Shaping a nanobody against a glutaredoxin domain-containing protein

The starting design is a nanobody of 125 residues: EVQLVESGGGLVQPGGSLRLSCAASGFTVSLFIIAWFRQAPGKEREGVSGINKPIGEIYYADSVKGRFTISSDNAKNTVYLQMNSLRPEDTAVYYCARPRLPRPLNLYPENYPYWGKGTLVTVSS

It sits against a glutaredoxin domain-containing protein from Sar: MLARLASRSLPTARALRMAAPARLFSDTHDDFKPKYHAAASAEPDDVLKLIQSHVSTYPIMLYMKGTPTSPQCGFSRQVVQIMHAQGVSFDSVNVLDHPEIREGVKEFSQWPTIPQLFVNGEFVGGCDIITDMHKSGELEDLLKPFAK

Computed backbone of the complex, before any changes:
């Protein structure tokens, strides 16, 4: 079920849980925080559907430890630095605030570690892969449609 | 620049063995999927084997299971295909390839933008 904004509308009863996609705040790096955690007791299949919705809705999605302004591990910090060097805007989820998403995204991508970067709904890699693609120029080519 | 160079092909009798090498440059081989494909004359390119080193996943086509072994040497940035008990049906140009993205290991050629030039394996009396 996808609750809508009134015009492009959010549900008026906001108490409604599973959030609409889209940016609910002006601050880009925190837009996902807590609004989607209303399903803390969600079943595993519901979490995978939520992750699918995130990566389908947001062109560039980073699952990380911490936030882009306050990364909580060196690997997450390094990916953020690379994404800033590429000159792209991106959305993020702090998996430390959402244990069910932290485990669900590993199942979703079939990748065992955090951070995880998704572009156009496809898993690109974690820190080592993103670093290697940055050095090779492949990441710049992949992100070219989104630069600016 | 991402490059893949195959070597080790040649002429061998049925029952013989060859080891193919795929030397990679421009990327770290242990971070990506590397797969072997082959194309016999008049046939479509088909997947043979693949390795996803970061998660320890290895795939073999049914036609080569038990005869072929894929492995890697990270120090040489190289992936190998050890081919034993070769049959005339194994005659083909063998290619190594890398996908753009690390997704579940699959051997669909359309998911592989990076290819080597190939090495010919001929199994004949």
């Amino acid at each position: 079920m996808l609750a809508r904004l009134a015009s492009r509308s959010l549900p008026t009863a906001r108490a409604l849980r599973m959030a609409a996609p889209a940016r609910l705040f002006s601050d880009t790096h925190d837009d996902f925080k807590p609004k989607y955690h209303a399903a803390a007791s969600a079943e595993p299949d519901d979490v995978l559907k939520l992750i699918q919705s995130h990566v389908s809705t947001y062109p560039i999605m980073l699952y990380m430890k911490g936030t882009p302004t306050s990364p909580q591990c060196g690997f997450s910090r390094q990916v953020v630095q690379i994404m800033h060097a590429q000159g792209v805007s991106f959305d993020s989820v702090n998996v430390l605030d959402h244990p069910e998403i932290r485990e669900g995204v590993k199942e979703f991508s079939q990748w065992p570690t955090i951070p995880q970067l998704f572009v156009n709904g496809e898993f690109v890699g974690g820190c080592d892969i993103i670093t290697d693609m940055h050095k090779s120029g492949e990441l710049e080519d992949l992100l070219k449609p989104f630069a600016k | 620049e991402v490059q893949l160079v195959e070597s080790g092909g040649g002429l061998v009798q049925p029952g013989g063995s060859l080891r193919l090498s795929c030397a990679a440059s421009g990327f770290t081989v242990s971070l990506f999927i590397i797969a072997w494909f082959r194309q016999a004359p008049g046939k479509e390119r088909e997947g043979v084997s693949g390795i996803n080193k970061p998660i320890g996943e290895i795939y073999y086509a049914d036609s080569v299971k038990g005869r072929f072994t894929i492995s890697s040497d990270n120090a040489k940035n190289t992936v190998y295909l050890q081919m034993n008990s070769l049959r005339p049906e194994d005659t083909a140009v063998y290619y190594c390839a890398r996908p753009r993205l690390p997704r579940p290991l699959n051997l669909y050629p359309e998911n592989y933008p990076y290819w080597g030039k190939g090495t010919l394996v001929t199994v004949s009396s």

Both chains are numbered sequentially, with no antibody scheme. All structures and binding effects here are computed, not measured.

In the binder's CDR1, T28 hydrogen-bonds to target D132, while L31 and F32 cover helical target residues D128, I129, D132 and M133. In CDR2, P54 rests on target W111. In CDR3, R100 meets target L142, and L101 and P102 lie along the target strand E122 to V124, with P102 also reaching I129. Target E138 forms a salt bridge with binder R98, hydrogen-bonds to binder Y114 and touches framework V2.

Is the binder with L31→Q weaker or stronger? Far weaker, by prediction. Leucine lies against target D128, I129 and D132, whereas the glutamine variant cannot be placed reliably. A polar amide probably makes a poor cover for I129.

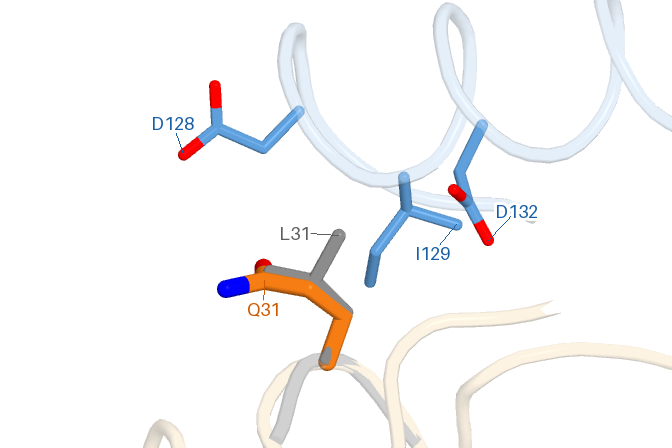
L31→Q laid onto the earlier pose, with the old side chain gray, the new one orange and target D128, I129 and D132 blue. These views use one predicted model apiece and draw its polar contacts as dashes; only those that persist from model to model count as bonds in the text.

If we introduce G26→S, should we expect the binder to improve? Yes, improvement is expected, and this becomes the running best. Either residue only grazes target S136, but the pose shifts: binder P102 leaves target I129, and binder Y114 loses its hydrogen bond and packing with E138. These contacts do not explain the gain, though serine may restrain CDR1.

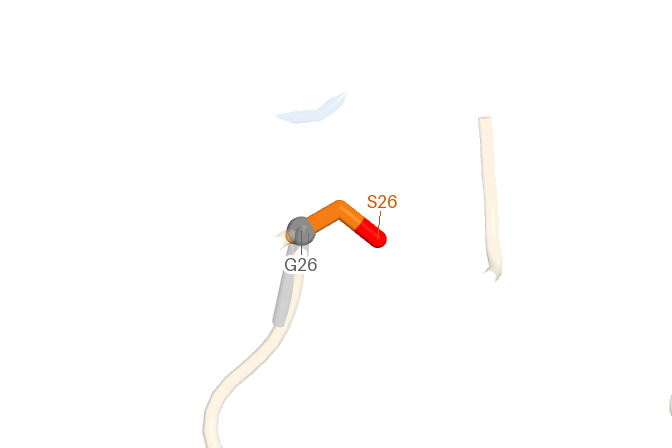
G26→S, with no target residue close enough to draw.

Would F27→W + G56→D make a stronger or a weaker candidate? Much weaker, the prediction says. Binder F27 brushes target D132 and G56 has no steady partner, yet the variant finds no dependable pose. This step alone cannot separate the two replacements.

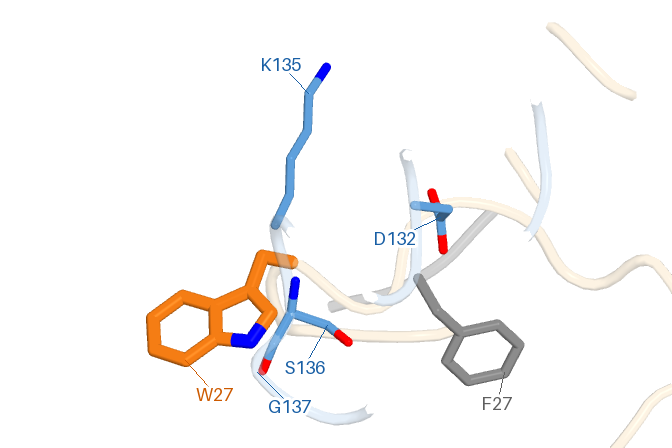
F27→W laid onto the earlier pose, beside target D132, K135, S136 and G137.

Is G56→D alone tolerated without loss of affinity? Yes, predicted affinity is about unchanged, and the replacement is not kept. Neither residue steadily contacts the target, although binder P102 regains I129. This suggests that the bulky tryptophan at 27 drives the previous decline.

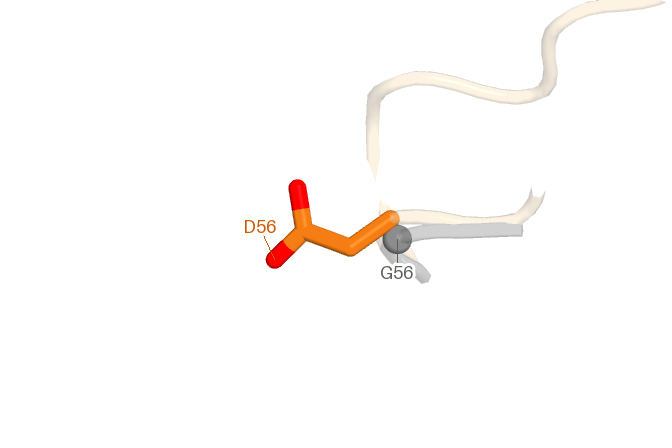
G56→D, with no target residue within drawing range.

Would P102→I tighten or loosen the grip on the target? Loosen it, as modelled. Proline rests on target F123 and V124, while isoleucine meets W111, F123 and I129 in a shifted pose. Proline's ring may hold CDR3 in a shape worth more than the added reach.

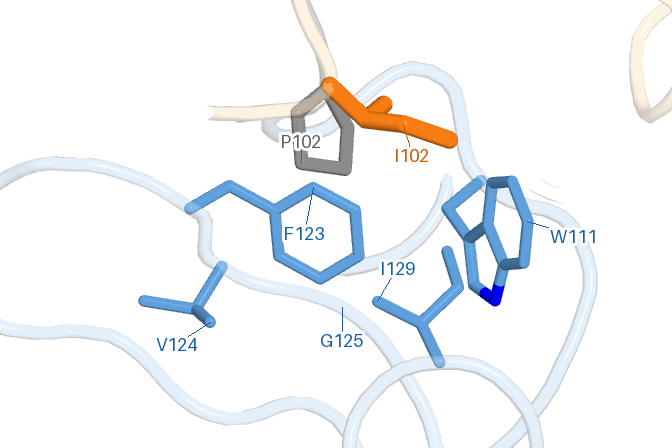
P102→I among target W111, F123, V124, G125 and I129.

Where does S26→G + I55→F stand relative to the running best? Far behind in predicted binding. Binder S26 skims target S136 and I55 leans on W111 in the running best, but the variant has no trustworthy placement. Since glycine merely restores the starting residue, suspicion falls on phenylalanine, whose ring may be too large beside W111.

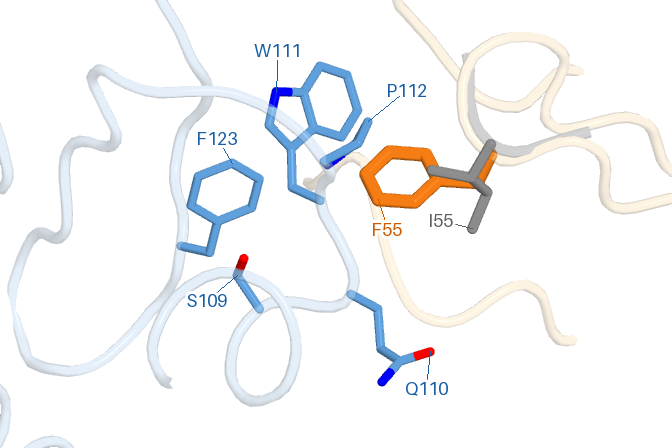
I55→F laid onto the earlier pose, near target Q110, W111, P112 and F123.

Weaker or stronger: the binder with S26→D? Weaker, by prediction. Like serine, aspartate only grazes target S136, and the decline comes although binder Y114 recovers its hydrogen bond to E138. A negative charge may be unwelcome near this acidic face of the target.

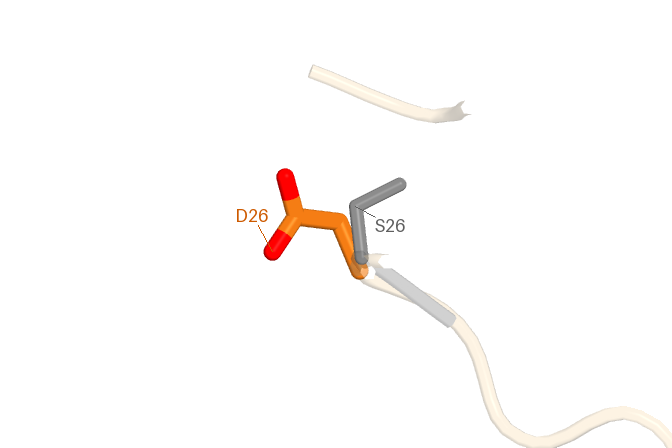
S26→D with the old binder laid onto the new pose and no target residue near enough to draw.

Should we expect R100→G to improve the binder? No, expect a steep decline. In the running best, arginine makes only glancing contact with target E138, D141 and L142, yet with glycine the pose becomes uncertain. Losing a positive charge near acidic residues could matter, as could a floppier CDR3.

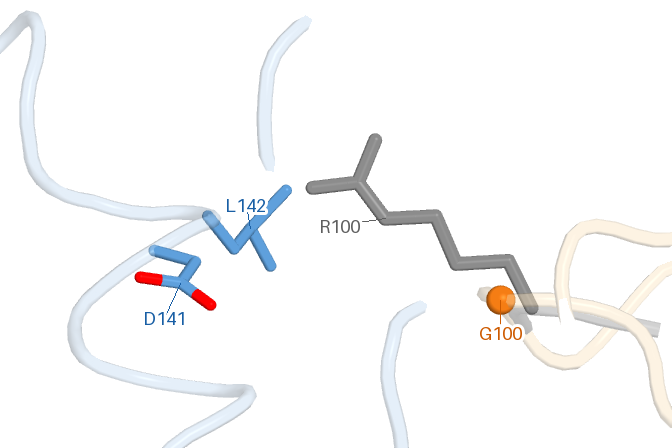
R100→G beside target D141 and L142.

Would T28→Q + L31→I be a stronger or a weaker candidate? Far weaker, it seems from the modelling. Binder T28 makes hydrogen bonds to target D132, including through the backbone, and L31 fits against D128, I129 and D132. The variant has no convincing pose. The helix may demand particular side-chain shapes, but neither replacement can be singled out.

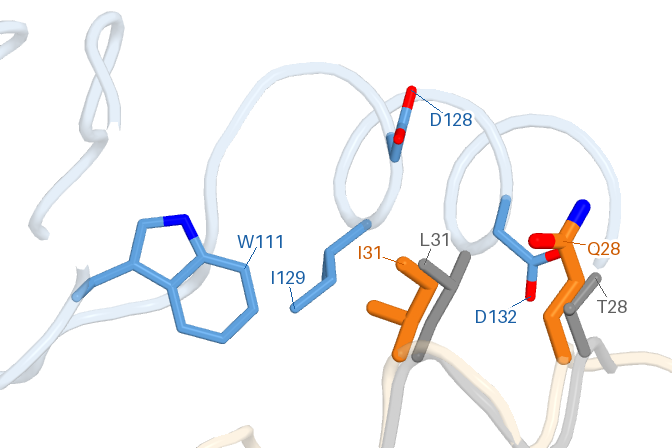
T28→Q + L31→I laid onto the earlier pose, with target W111, D128, I129 and D132.

Is K53→S + L101→F tolerated without loss of affinity? Yes, predicted affinity even improves, and both join S26 in the running best. Phenylalanine keeps leucine's contacts with target E122 and V124 and adds L142, while binder P102 gains W111 and I129. Position 53 has no steady partner before or after. The larger ring plausibly covers more nonpolar surface, though neither replacement is tested alone.

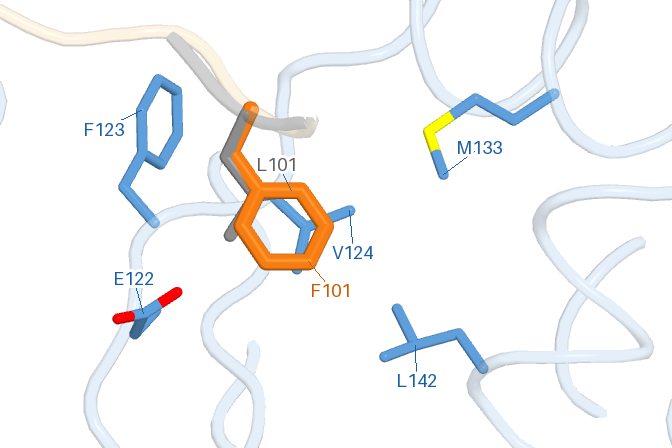
L101→F with the old binder laid onto the new pose, among target E122, F123, V124, M133 and L142.

Would R98→H tighten or loosen the grip? Loosen it greatly, by prediction. Arginine forms the salt bridge with target E138, and the histidine variant settles into no reliable arrangement. Shorter and mostly uncharged, histidine probably cannot sustain that pairing.

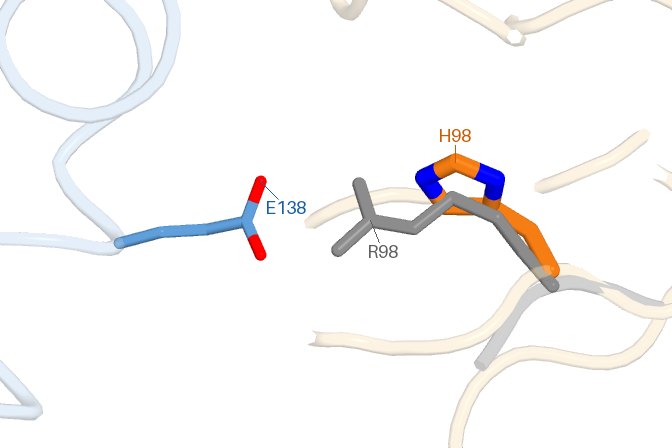
R98→H laid onto the earlier pose, opposite target E138.

Where does F32→W stand against the running best? Behind it in computed binding. Phenylalanine now rests on target I129. Tryptophan keeps that contact, adds M133 and hydrogen-bonds to D132, but binder L31 loses I129. The bigger ring seems to gain its contacts at its neighbor's expense.

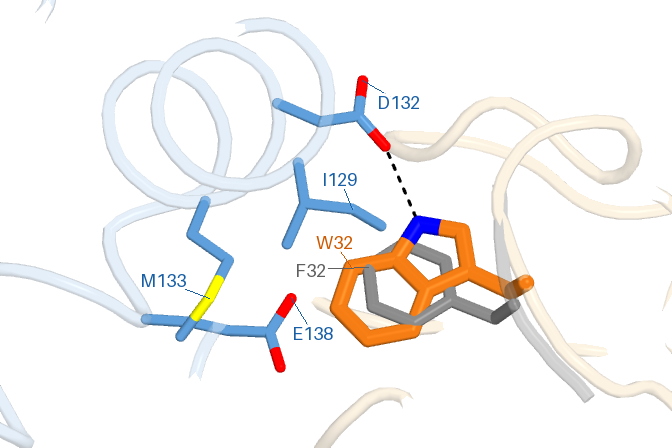
F32→W beside target I129, D132, M133 and E138.

Is the binder with P102→E + E110→L weaker or stronger? Much weaker, as modelled. Binder P102 nestles among target W111, F123, V124 and I129, while binder E110 has no steady contact. The variant cannot be positioned with confidence. A charge in that hydrophobic patch is a likely cause, although the pair leaves this unproven.

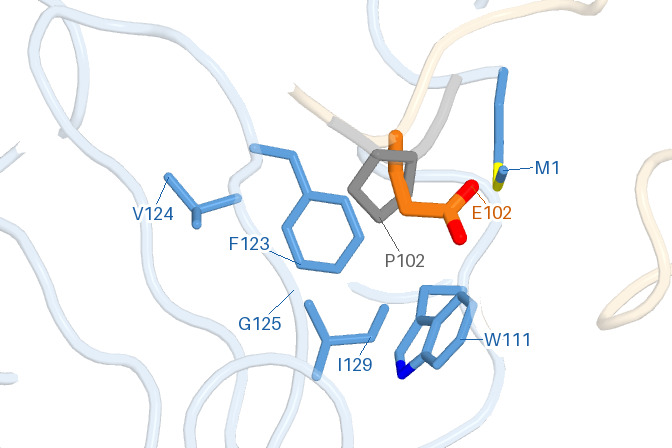
P102→E with target W111, F123, V124 and I129.

If we introduce Y114→N, should the binder improve? No, a large decline is expected. Tyrosine by now only brushes target E138, and asparagine has no lasting contact. So small a contact loss does not explain the result; the ring may help support CDR3.

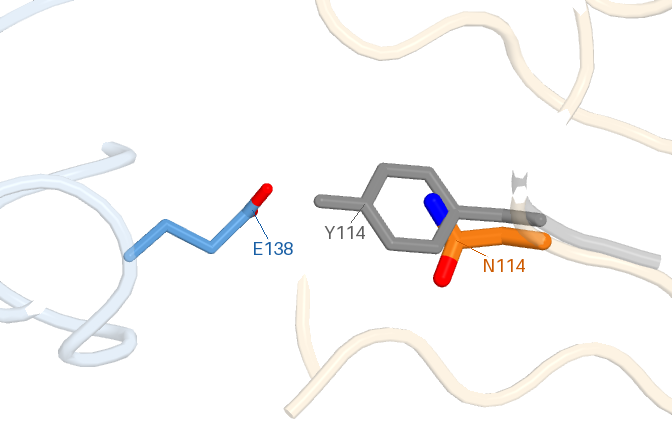
Y114→N near target E138.

Would I55→L give a stronger or a weaker candidate? Stronger, the prediction suggests, and it becomes the running best. Isoleucine at this stage just skims target Q110 and P112, whereas leucine settles against W111. Branching farther from the backbone may let a side chain of equal size fit the indole ring better.

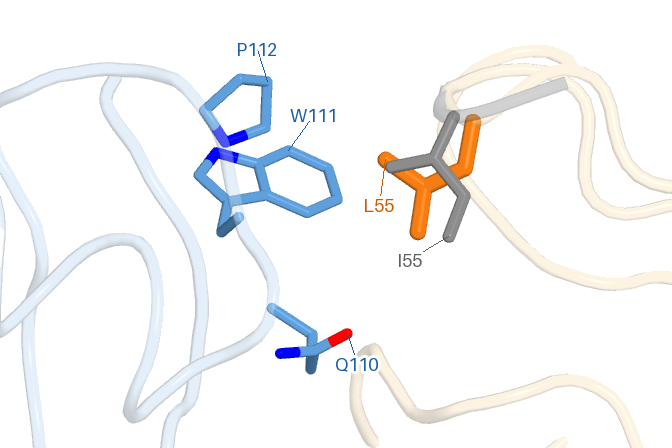
I55→L beside target Q110, W111 and P112.

Is S26→G tolerated without loss of affinity? No, predicted affinity falls, so serine stays. Both residues lightly touch target S136, and binder Y114 regains its hydrogen bond to E138. Serine's advantage thus holds in a second background, perhaps through loop shape, since direct contacts do not account for it.

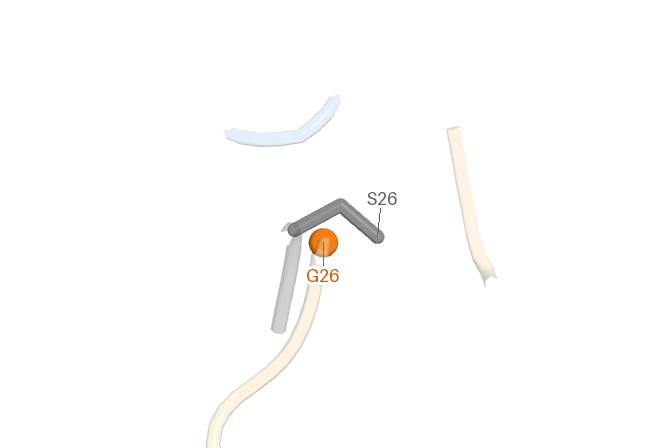
S26→G, with no target residue close enough to show.

The best design overall carries G26→S + K53→S + I55→L + L101→F: EVQLVESGGGLVQPGGSLRLSCAASSFTVSLFIIAWFRQAPGKEREGVSGINSPLGEIYYADSVKGRFTISSDNAKNTVYLQMNSLRPEDTAVYYCARPRFPRPLNLYPENYPYWGKGTLVTVSS

It is predicted to bind far better than the starting design, and its interface is modelled with confidence.

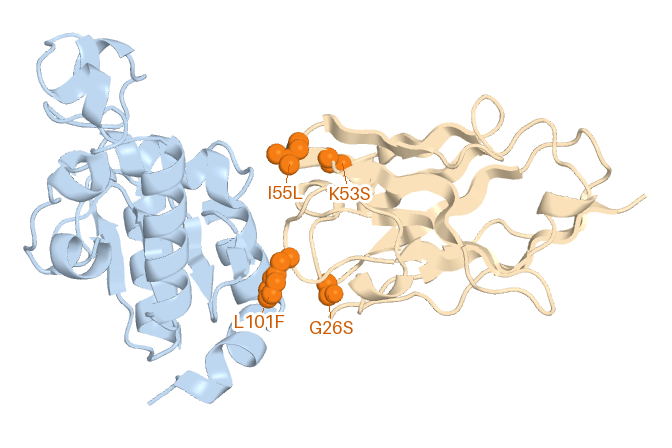
The final complex, with the target pale blue, the binder pale orange and the side chains that differ from the start as orange spheres.

The predictions favor a binder that covers the target's hydrophobic surface with closely fitted side chains. That means L31 and F32 against target I129, P54 and a leucine at 55 against W111, and a proline at 102 among W111, F123, V124 and I129. Phenylalanine at 101, tested only alongside S53, extends the cover from target V124 to L142. Polar anchors complete the interface, with binder T28 hydrogen-bonding to target D132 and the long, positive R98 pairing with E138. Binder S26, R100 and Y114 are also favored despite their light contacts.

The predictions disfavor glutamine at binder position 31, histidine at 98, aspartate at 26, tryptophan at 32 and giving up the proline at 102, and probably also larger aromatic side chains at 27 and 55. On this target, an extra contact or hydrogen bond does not by itself signal better predicted binding.